Engineer: The target is an archaeal AbrB/MazE/SpoVT family DNA-binding domain-containing protein.

Target sequence: MPQLVKGGKHVYGWSKVGQTGTVAVPDEALKDYNLKPPSKVILMTASKRSGGFAITTPSLLRNSKLSVILDKMPRLAEFQLPEGEPVKMATKTYCWVKLNSNKTFNVPLETLNKYGVNAGDQLLLVRGSGLALAFIVKGSLIEEARKHVSLPTFN

Starting minibinder: NELEEISEETVFEVMKILFRLEGFGDYTNEELEDGFPEDQIVLYFYLQDLQQQGVPLNEMSEEELTEYFKSVGAEAILKIVMGKDYEEFKKLYQ

Here is the predicted structure of the unmutated complex.
């Protein structure tokens, strides 16, 4: 796995968004976040500066300061909303989707657009705090990552 | 009660006030987004609960917010907001 050393953040590589909203998660990220396909993940808006979204799970959130998300949105926490249906809370958009056994998840394109993401976009996969895997589209880390031609692209 | 939602601007302003009160320095909105995105989520919900209890946070001036959070205790709030990360963060300023 090539690594990005600048800024102190671990970068897994790129994930290209499929024409129907399919996104791949690399094995290293699955391991780091204890994601065991098939399963279910929660998406949440990343920052305005980076665009994109992050994925997490109720298990990760429950054991953290972010457990309040589960308490304030119990239907999201229990996966009782329609899959991929966006819910807005505090200027952030949340949804949940299945993480399929082939290590991909699919997000409706209309929901992806709420994260500033379109079909065909290259998302940079970043490990930040260990609570959520980020899939970002812009900002200084993107520009730095483009300088590293050895970073893999996951499909 | 149907109190209005706490604004994003108020969340940023309060986080800055809490950090100043505890001697952790001044931060821009961009620095808070980059360094404390999860903490901002927790603070939002904390402030929303206060507003539902009748504290008109969106309408308070910077001076009023500072006095309010000074009286409540900024450290106690930061412990809630930052959770386990608070003590490590505090060590950077000792």

Analyst: All structures and outcomes here are computed, not measured in experiments.

Engineer: Do the binder mutations Glu8 to Ser, Glu38 to Asp, Ile41 to Leu and Asp85 to Glu impair binding?

Analyst: Yes, predicted binding falls, with no reliable pose. In the starting design, our reference, Glu8 and Asp85 form salt bridges with target Lys48 and Lys65. On helix 3, Glu38 touches target Leu66 and Leu131 and hydrogen-bonds to Ser129, while Ile41 rests against target Leu66, Ile69 and Lys92. No single mutation can be blamed.

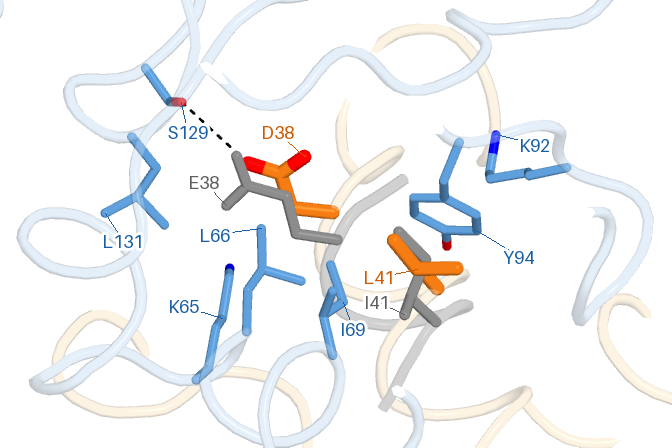
Glu38 to Asp and Ile41 to Leu near target Leu66, Ile69 and Ser129, with old side chains gray, new ones orange and target residues blue. Dashes in these pictures mark polar contacts in a single prediction; the text counts only contacts that most of the models share.

Engineer: Might Glu38 to Asp, Asp39 to Glu, Val42 to Glu and Phe45 to Leu bind more poorly?

Analyst: Yes, much poorer binding is expected, and the placement is uncertain. Asp39 paired with target Lys65, Val42 leaned on that lysine, and Phe45 covered target Val68, Lys72 and Met89. Losing nonpolar surface may contribute.

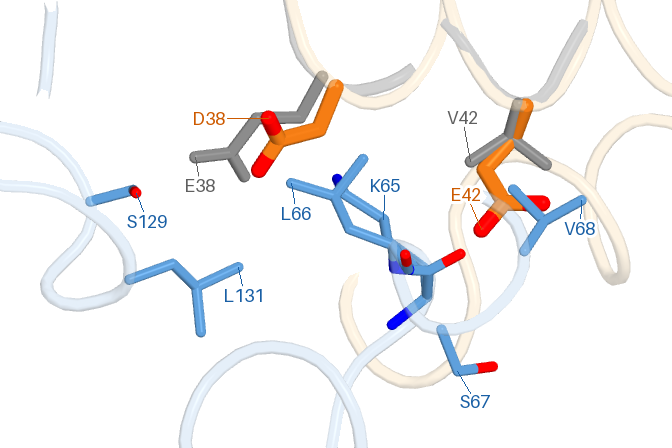
Glu38 to Asp and Val42 to Glu, overlaid on the reference pose, near target Lys65 and Leu66.

Engineer: Categorise Glu5 to Asp, Glu8 to Lys, Asp39 to Glu and Phe45 to Trp.

Analyst: Strongly affinity-reducing in the prediction, without a dependable pose. Glu5, in a loop, hydrogen-bonded to the backbone of target Ala90. Lys8, on helix 1, could repel target Lys48, which the glutamate attracted.

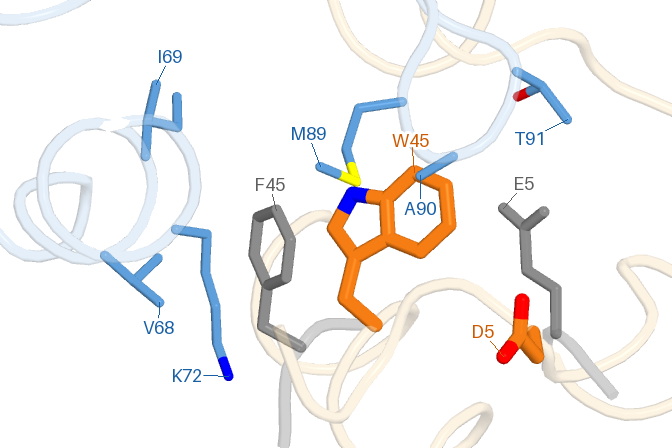
Phe45 to Trp and Glu5 to Asp, overlaid on the reference pose, near target Val68, Lys72 and Ala90.

Engineer: Is Glu2 to Ile bad news for binding?

Analyst: No, predicted binding rises, and this becomes the reference. Neither side chain at this loop position keeps steady contact with the target, so contacts don't explain the gain.

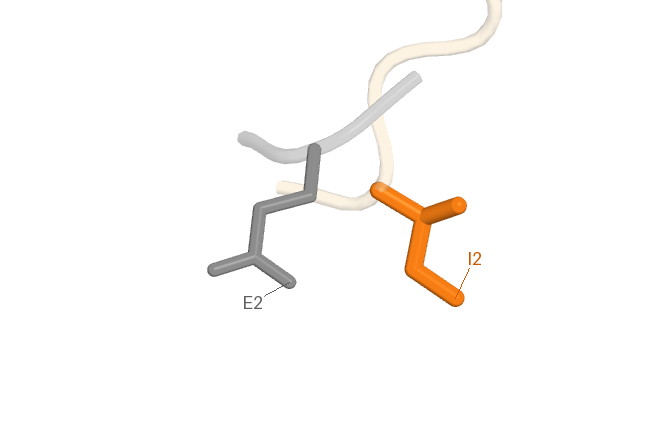
Glu2 to Ile, with the old binder overlaid on the new pose and no target residue nearby.

Engineer: How would Glu33 to Trp with Ile80 to Tyr change the interaction?

Analyst: It should weaken greatly, and no pose is trustworthy. Glu33, on helix 2, touched target Ser47, while Ile80, on helix 5, had no stable contact. Tryptophan may crowd that target loop, or tyrosine may disturb the binder's fold.

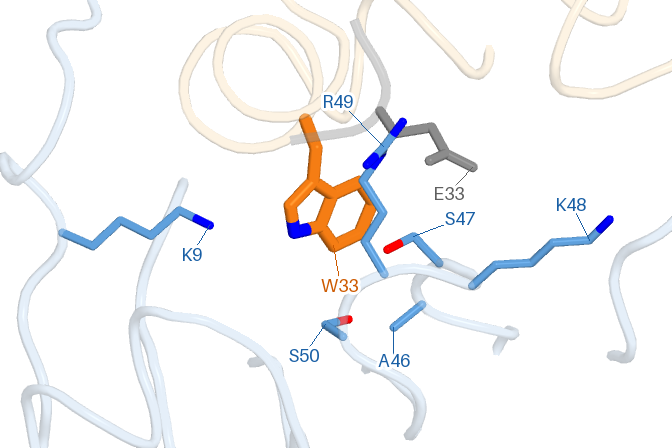
Glu33 to Trp beside target Ser47, Lys48 and Arg49.

Engineer: Is binding impaired by Glu8 to Tyr, Ile41 to Leu, Phe45 to Trp and Asp85 to Ile?

Analyst: Yes, severely, in a prediction with no settled pose. The acids that paired with target Lys48 and Lys65 disappear, and the reshaped side chains at 41 and 45 may fit the target's helix badly.

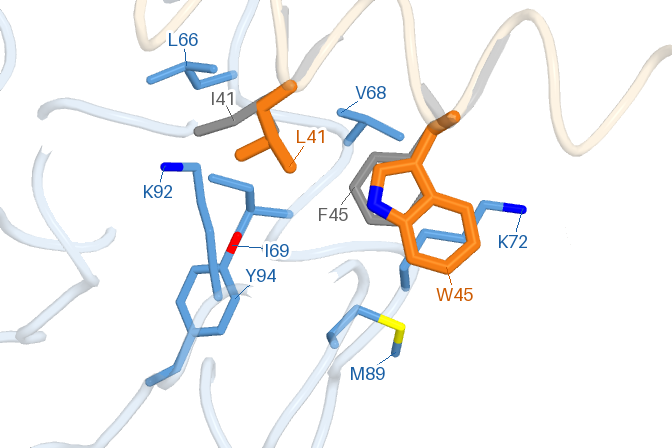
Phe45 to Trp and Ile41 to Leu, overlaid on the reference pose, near target Leu66, Val68 and Ile69.

Engineer: Might Ile41 to Val alone bind more poorly?

Analyst: Yes, poorer binding is expected. Valine still meets target Leu66, Ile69 and Lys92, but with one carbon fewer it probably fills this largely hydrophobic site less snugly.

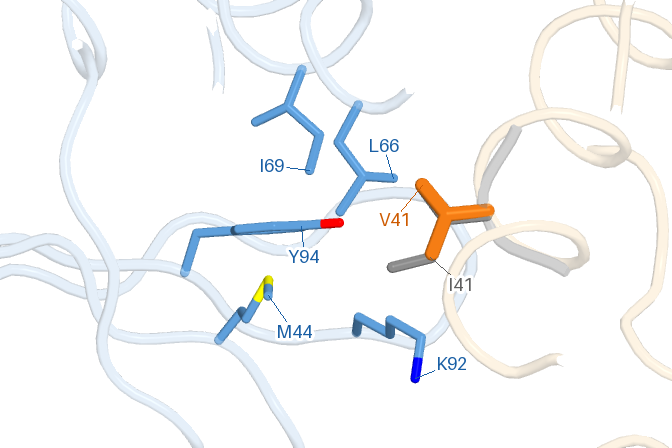
Ile41 to Val among target Leu66, Ile69 and Lys92.

Engineer: Categorise Glu38 to Ala with Ser71 to Asn.

Analyst: Sharply affinity-reducing, as modelled, and the binder shifts. Ala38 loses the contacts with target Leu66, Leu131 and Ser129. Position 71, on helix 4, has no steady contact either way, making alanine the likelier, though unproven, cause.

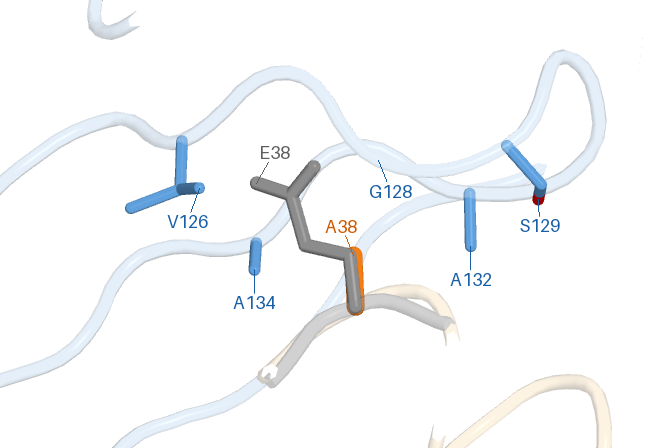
Glu38 to Ala, with the old binder overlaid on the new pose, near target Gly128 and Ser129.

Engineer: Are Glu8 to Gln, Glu33 to Asp, Glu38 to Arg and Val42 to Leu bad news?

Analyst: Yes, predicted binding suffers badly, with no convincing pose. Gln8 cannot keep the salt bridge to target Lys48, and Arg38 brings positive charge near target Lys65. The effects at target Ser47, which Glu33 touched, and Lys65, which Val42 touched, cannot be separated out.

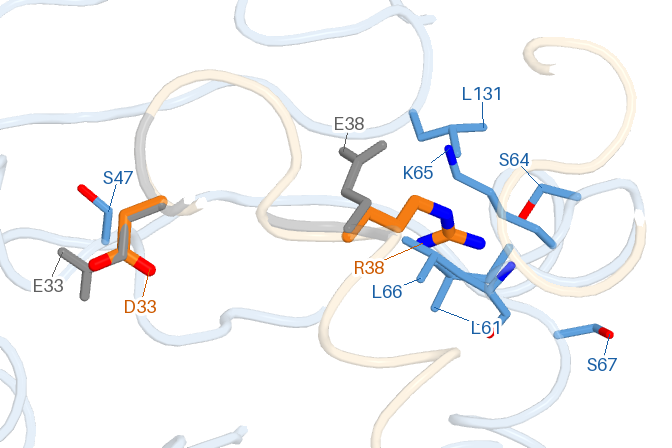
Glu38 to Arg and Glu33 to Asp, overlaid on the reference pose, near target Ser47, Lys65 and Leu66.

Engineer: How would Glu38 to Val, Tyr44 to Trp, Phe45 to Val and Ile80 to Glu change things?

Analyst: Binding should weaken greatly, and the binder docks differently. Trp44 keeps tyrosine's contact with target Ala90, but Val38 moves to target Gly128, Ala132 and Ala134. Val45 now meets target Lys65, Leu66 and Val68, and Glu80 reaches Lys65. The new contacts apparently cannot replace the old.

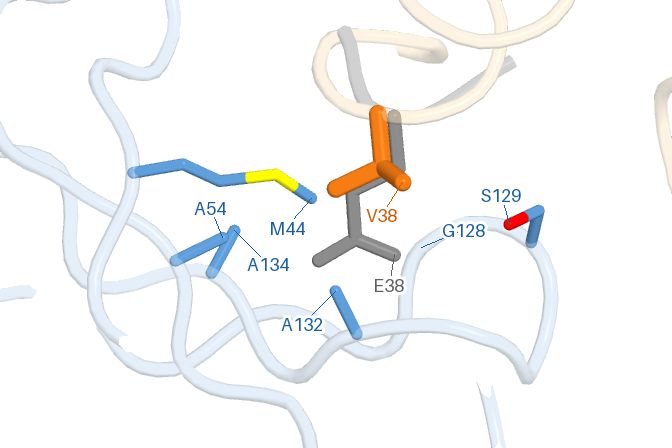
Glu38 to Val, with the old binder overlaid on the new pose, near target Gly128, Ala132 and Ala134.

Engineer: Do Glu38 to Gln, Tyr44 to Trp, Phe45 to Ser and Ile80 to Asp impair binding?

Analyst: Yes, the predicted loss is large and the pose unresolved. Gln38 keeps its length but loses its charge, and small, polar Ser45 is unlikely to cover target Val68 and Met89 as the ring did.

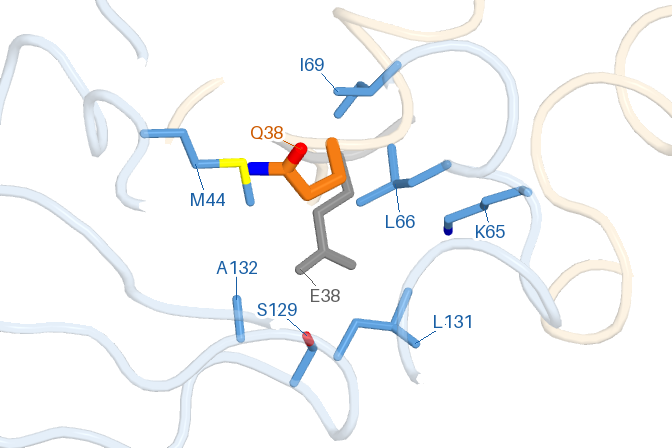
Glu38 to Gln, overlaid on the reference pose, near target Leu66, Ser129 and Leu131.

Engineer: Might Glu5 to Phe bind more poorly?

Analyst: Yes, poorer binding is expected, although binder Glu8 gains contact with target Thr91. Glu5 only grazes target Ala90 in this reference, and Phe5 finds no lasting partner. The rigid ring may be unable to settle there.

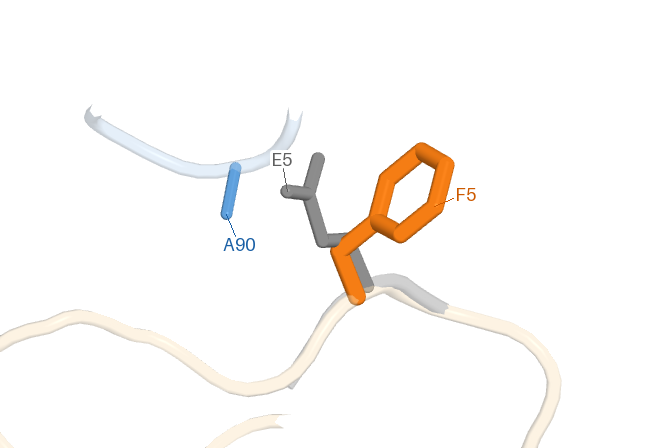
Glu5 to Phe near target Ala90.

Engineer: Categorise Phe45 to Asp.

Analyst: Heavily affinity-reducing by prediction, leaving no credible pose. This isolates the position: the ring lay against target Val68, Met89 and Lys72, and a short acid probably cannot replace that nonpolar packing, even beside a lysine.

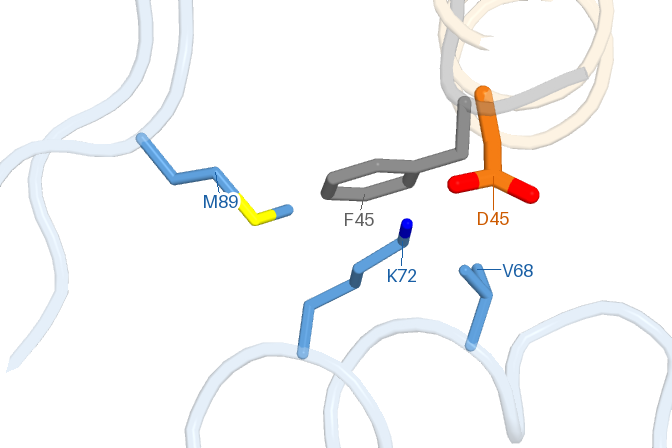
Phe45 to Asp beside target Val68, Lys72 and Met89.

Engineer: Are Glu33 to Ala, Glu38 to Lys, Asp39 to Glu and Val42 to Ser bad news?

Analyst: Yes, computed binding drops steeply, with no clear placement. Ala33 offers target Ser47 less surface. Around target Lys65, these mutations add a like charge, lengthen its salt-bridge partner and remove nonpolar support, any of which could hurt.

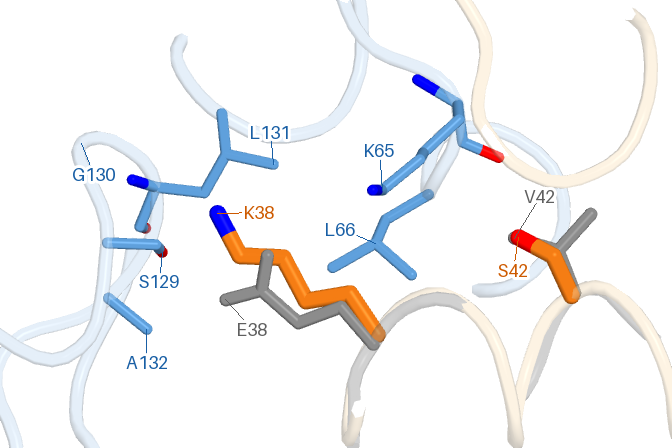
Glu38 to Lys and Val42 to Ser, overlaid on the reference pose, near target Lys65 and Leu66.

Engineer: How would Glu33 to Asp with Tyr44 to Phe change the interaction?

Analyst: It should strengthen, and this becomes the reference. Asp33 keeps target Ser47 and adds packing and a backbone hydrogen bond with Lys48. Phe44, lacking the hydroxyl, touches target Met89 as well as Ala90. Binder Glu8 gains target Thr91, while binder Glu30 loses its packing and salt bridge with target Arg49. Either mutation could be responsible; Asp33 also appeared in an earlier losing combination.

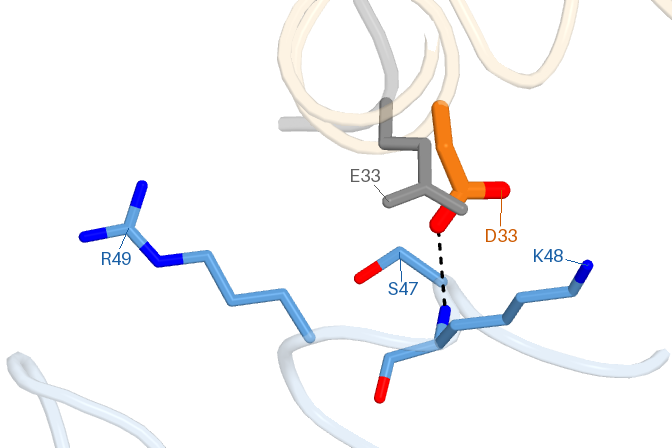
Glu33 to Asp beside target Ser47, Lys48 and Arg49.

Engineer: Is binding impaired by Glu8 to Arg, Glu38 to Asp, Phe44 to Tyr and Asp49 to Asn?

Analyst: Yes, greatly, according to the prediction, and the pose is doubtful. Arg8 and Asn49 cannot keep the salt bridges to target Lys48 and Lys72. Asp38 may fall short of target Ser129, and Tyr44 restores the hydroxyl.

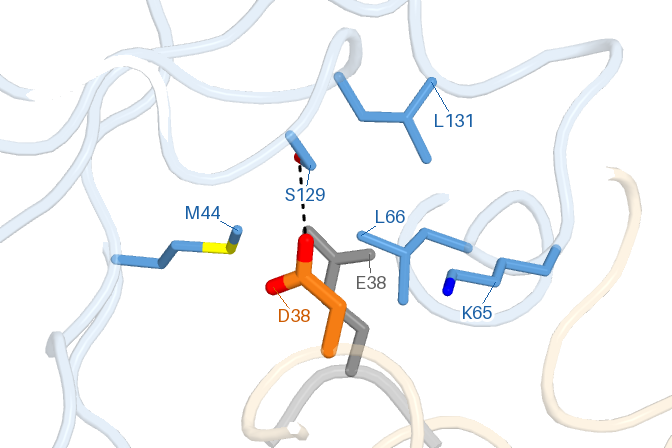
Glu38 to Asp near target Leu66 and Ser129.

Engineer: Might Glu5 to Met, Gln52 to Lys, Phe89 to Leu and Leu92 to Lys bind more poorly?

Analyst: No, it should bind better, and it becomes the reference. Met5 trades a hydrogen bond with target Ala90's backbone for packing against target Lys88 and Met89, perhaps flexing where phenylalanine couldn't. The other mutations, on helices 3 and 6, make no steady contact before or after, but may still contribute. The pose shifts: binder Phe12 touches target Thr91, binder Gln40 hydrogen-bonds to it, and Phe45 exchanges target Met89 for Ile69.

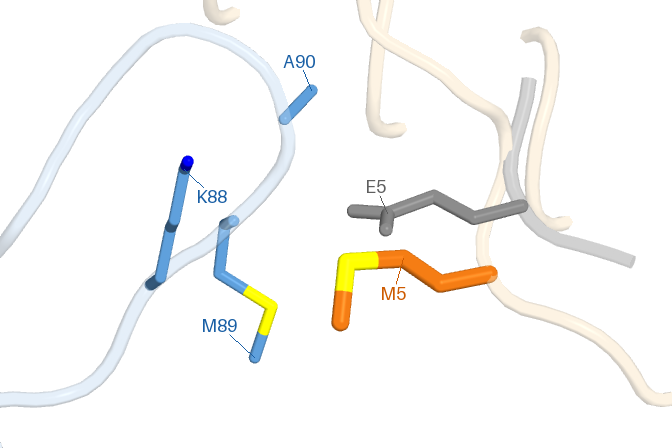
Glu5 to Met beside target Lys88, Met89 and Ala90.

Engineer: Which design is best overall?

Analyst: That one, with a confidently modelled interface and far better predicted binding than the start. It carries Ile2, Met5, Asp33, Phe44, Lys52, Leu89 and Lys92.

Final sequence: NILEMISEETVFEVMKILFRLEGFGDYTNEELDDGFPEDQIVLFFYLQDLQKQGVPLNEMSEEELTEYFKSVGAEAILKIVMGKDYEELKKKYQ

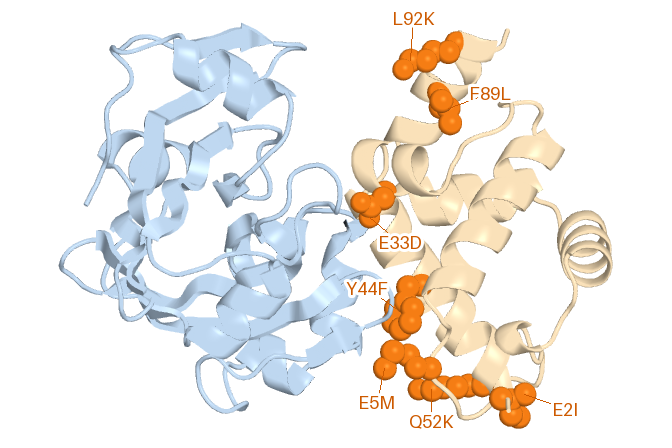
The final complex, target pale blue and binder pale orange, with side chains that differ from the start as orange spheres.

Engineer: What does this target want from a binder?

Analyst: The predictions favor a nonpolar face on binder helix 3: Ile41 against target Leu66 and Ile69, Val42 against Lys65, Phe44 against Met89 and Ala90, and Phe45 against Val68, Ile69, Lys72 and Met73. Around it they favor acids facing the target's basic residues: Glu8 for Lys48, Asp34 for Arg49, Asp39 and Asp85 for Lys65, and Asp49 for Lys72. Glu38 is best kept, though it was never changed alone. Met5 and Asp33 suit the edges, on evidence from combinations.

They most clearly disfavor shrinking binder position 41 to valine, an aspartate at 45 and a phenylalanine at 5. Removing or reversing the charge at 8 or 38 also looks risky.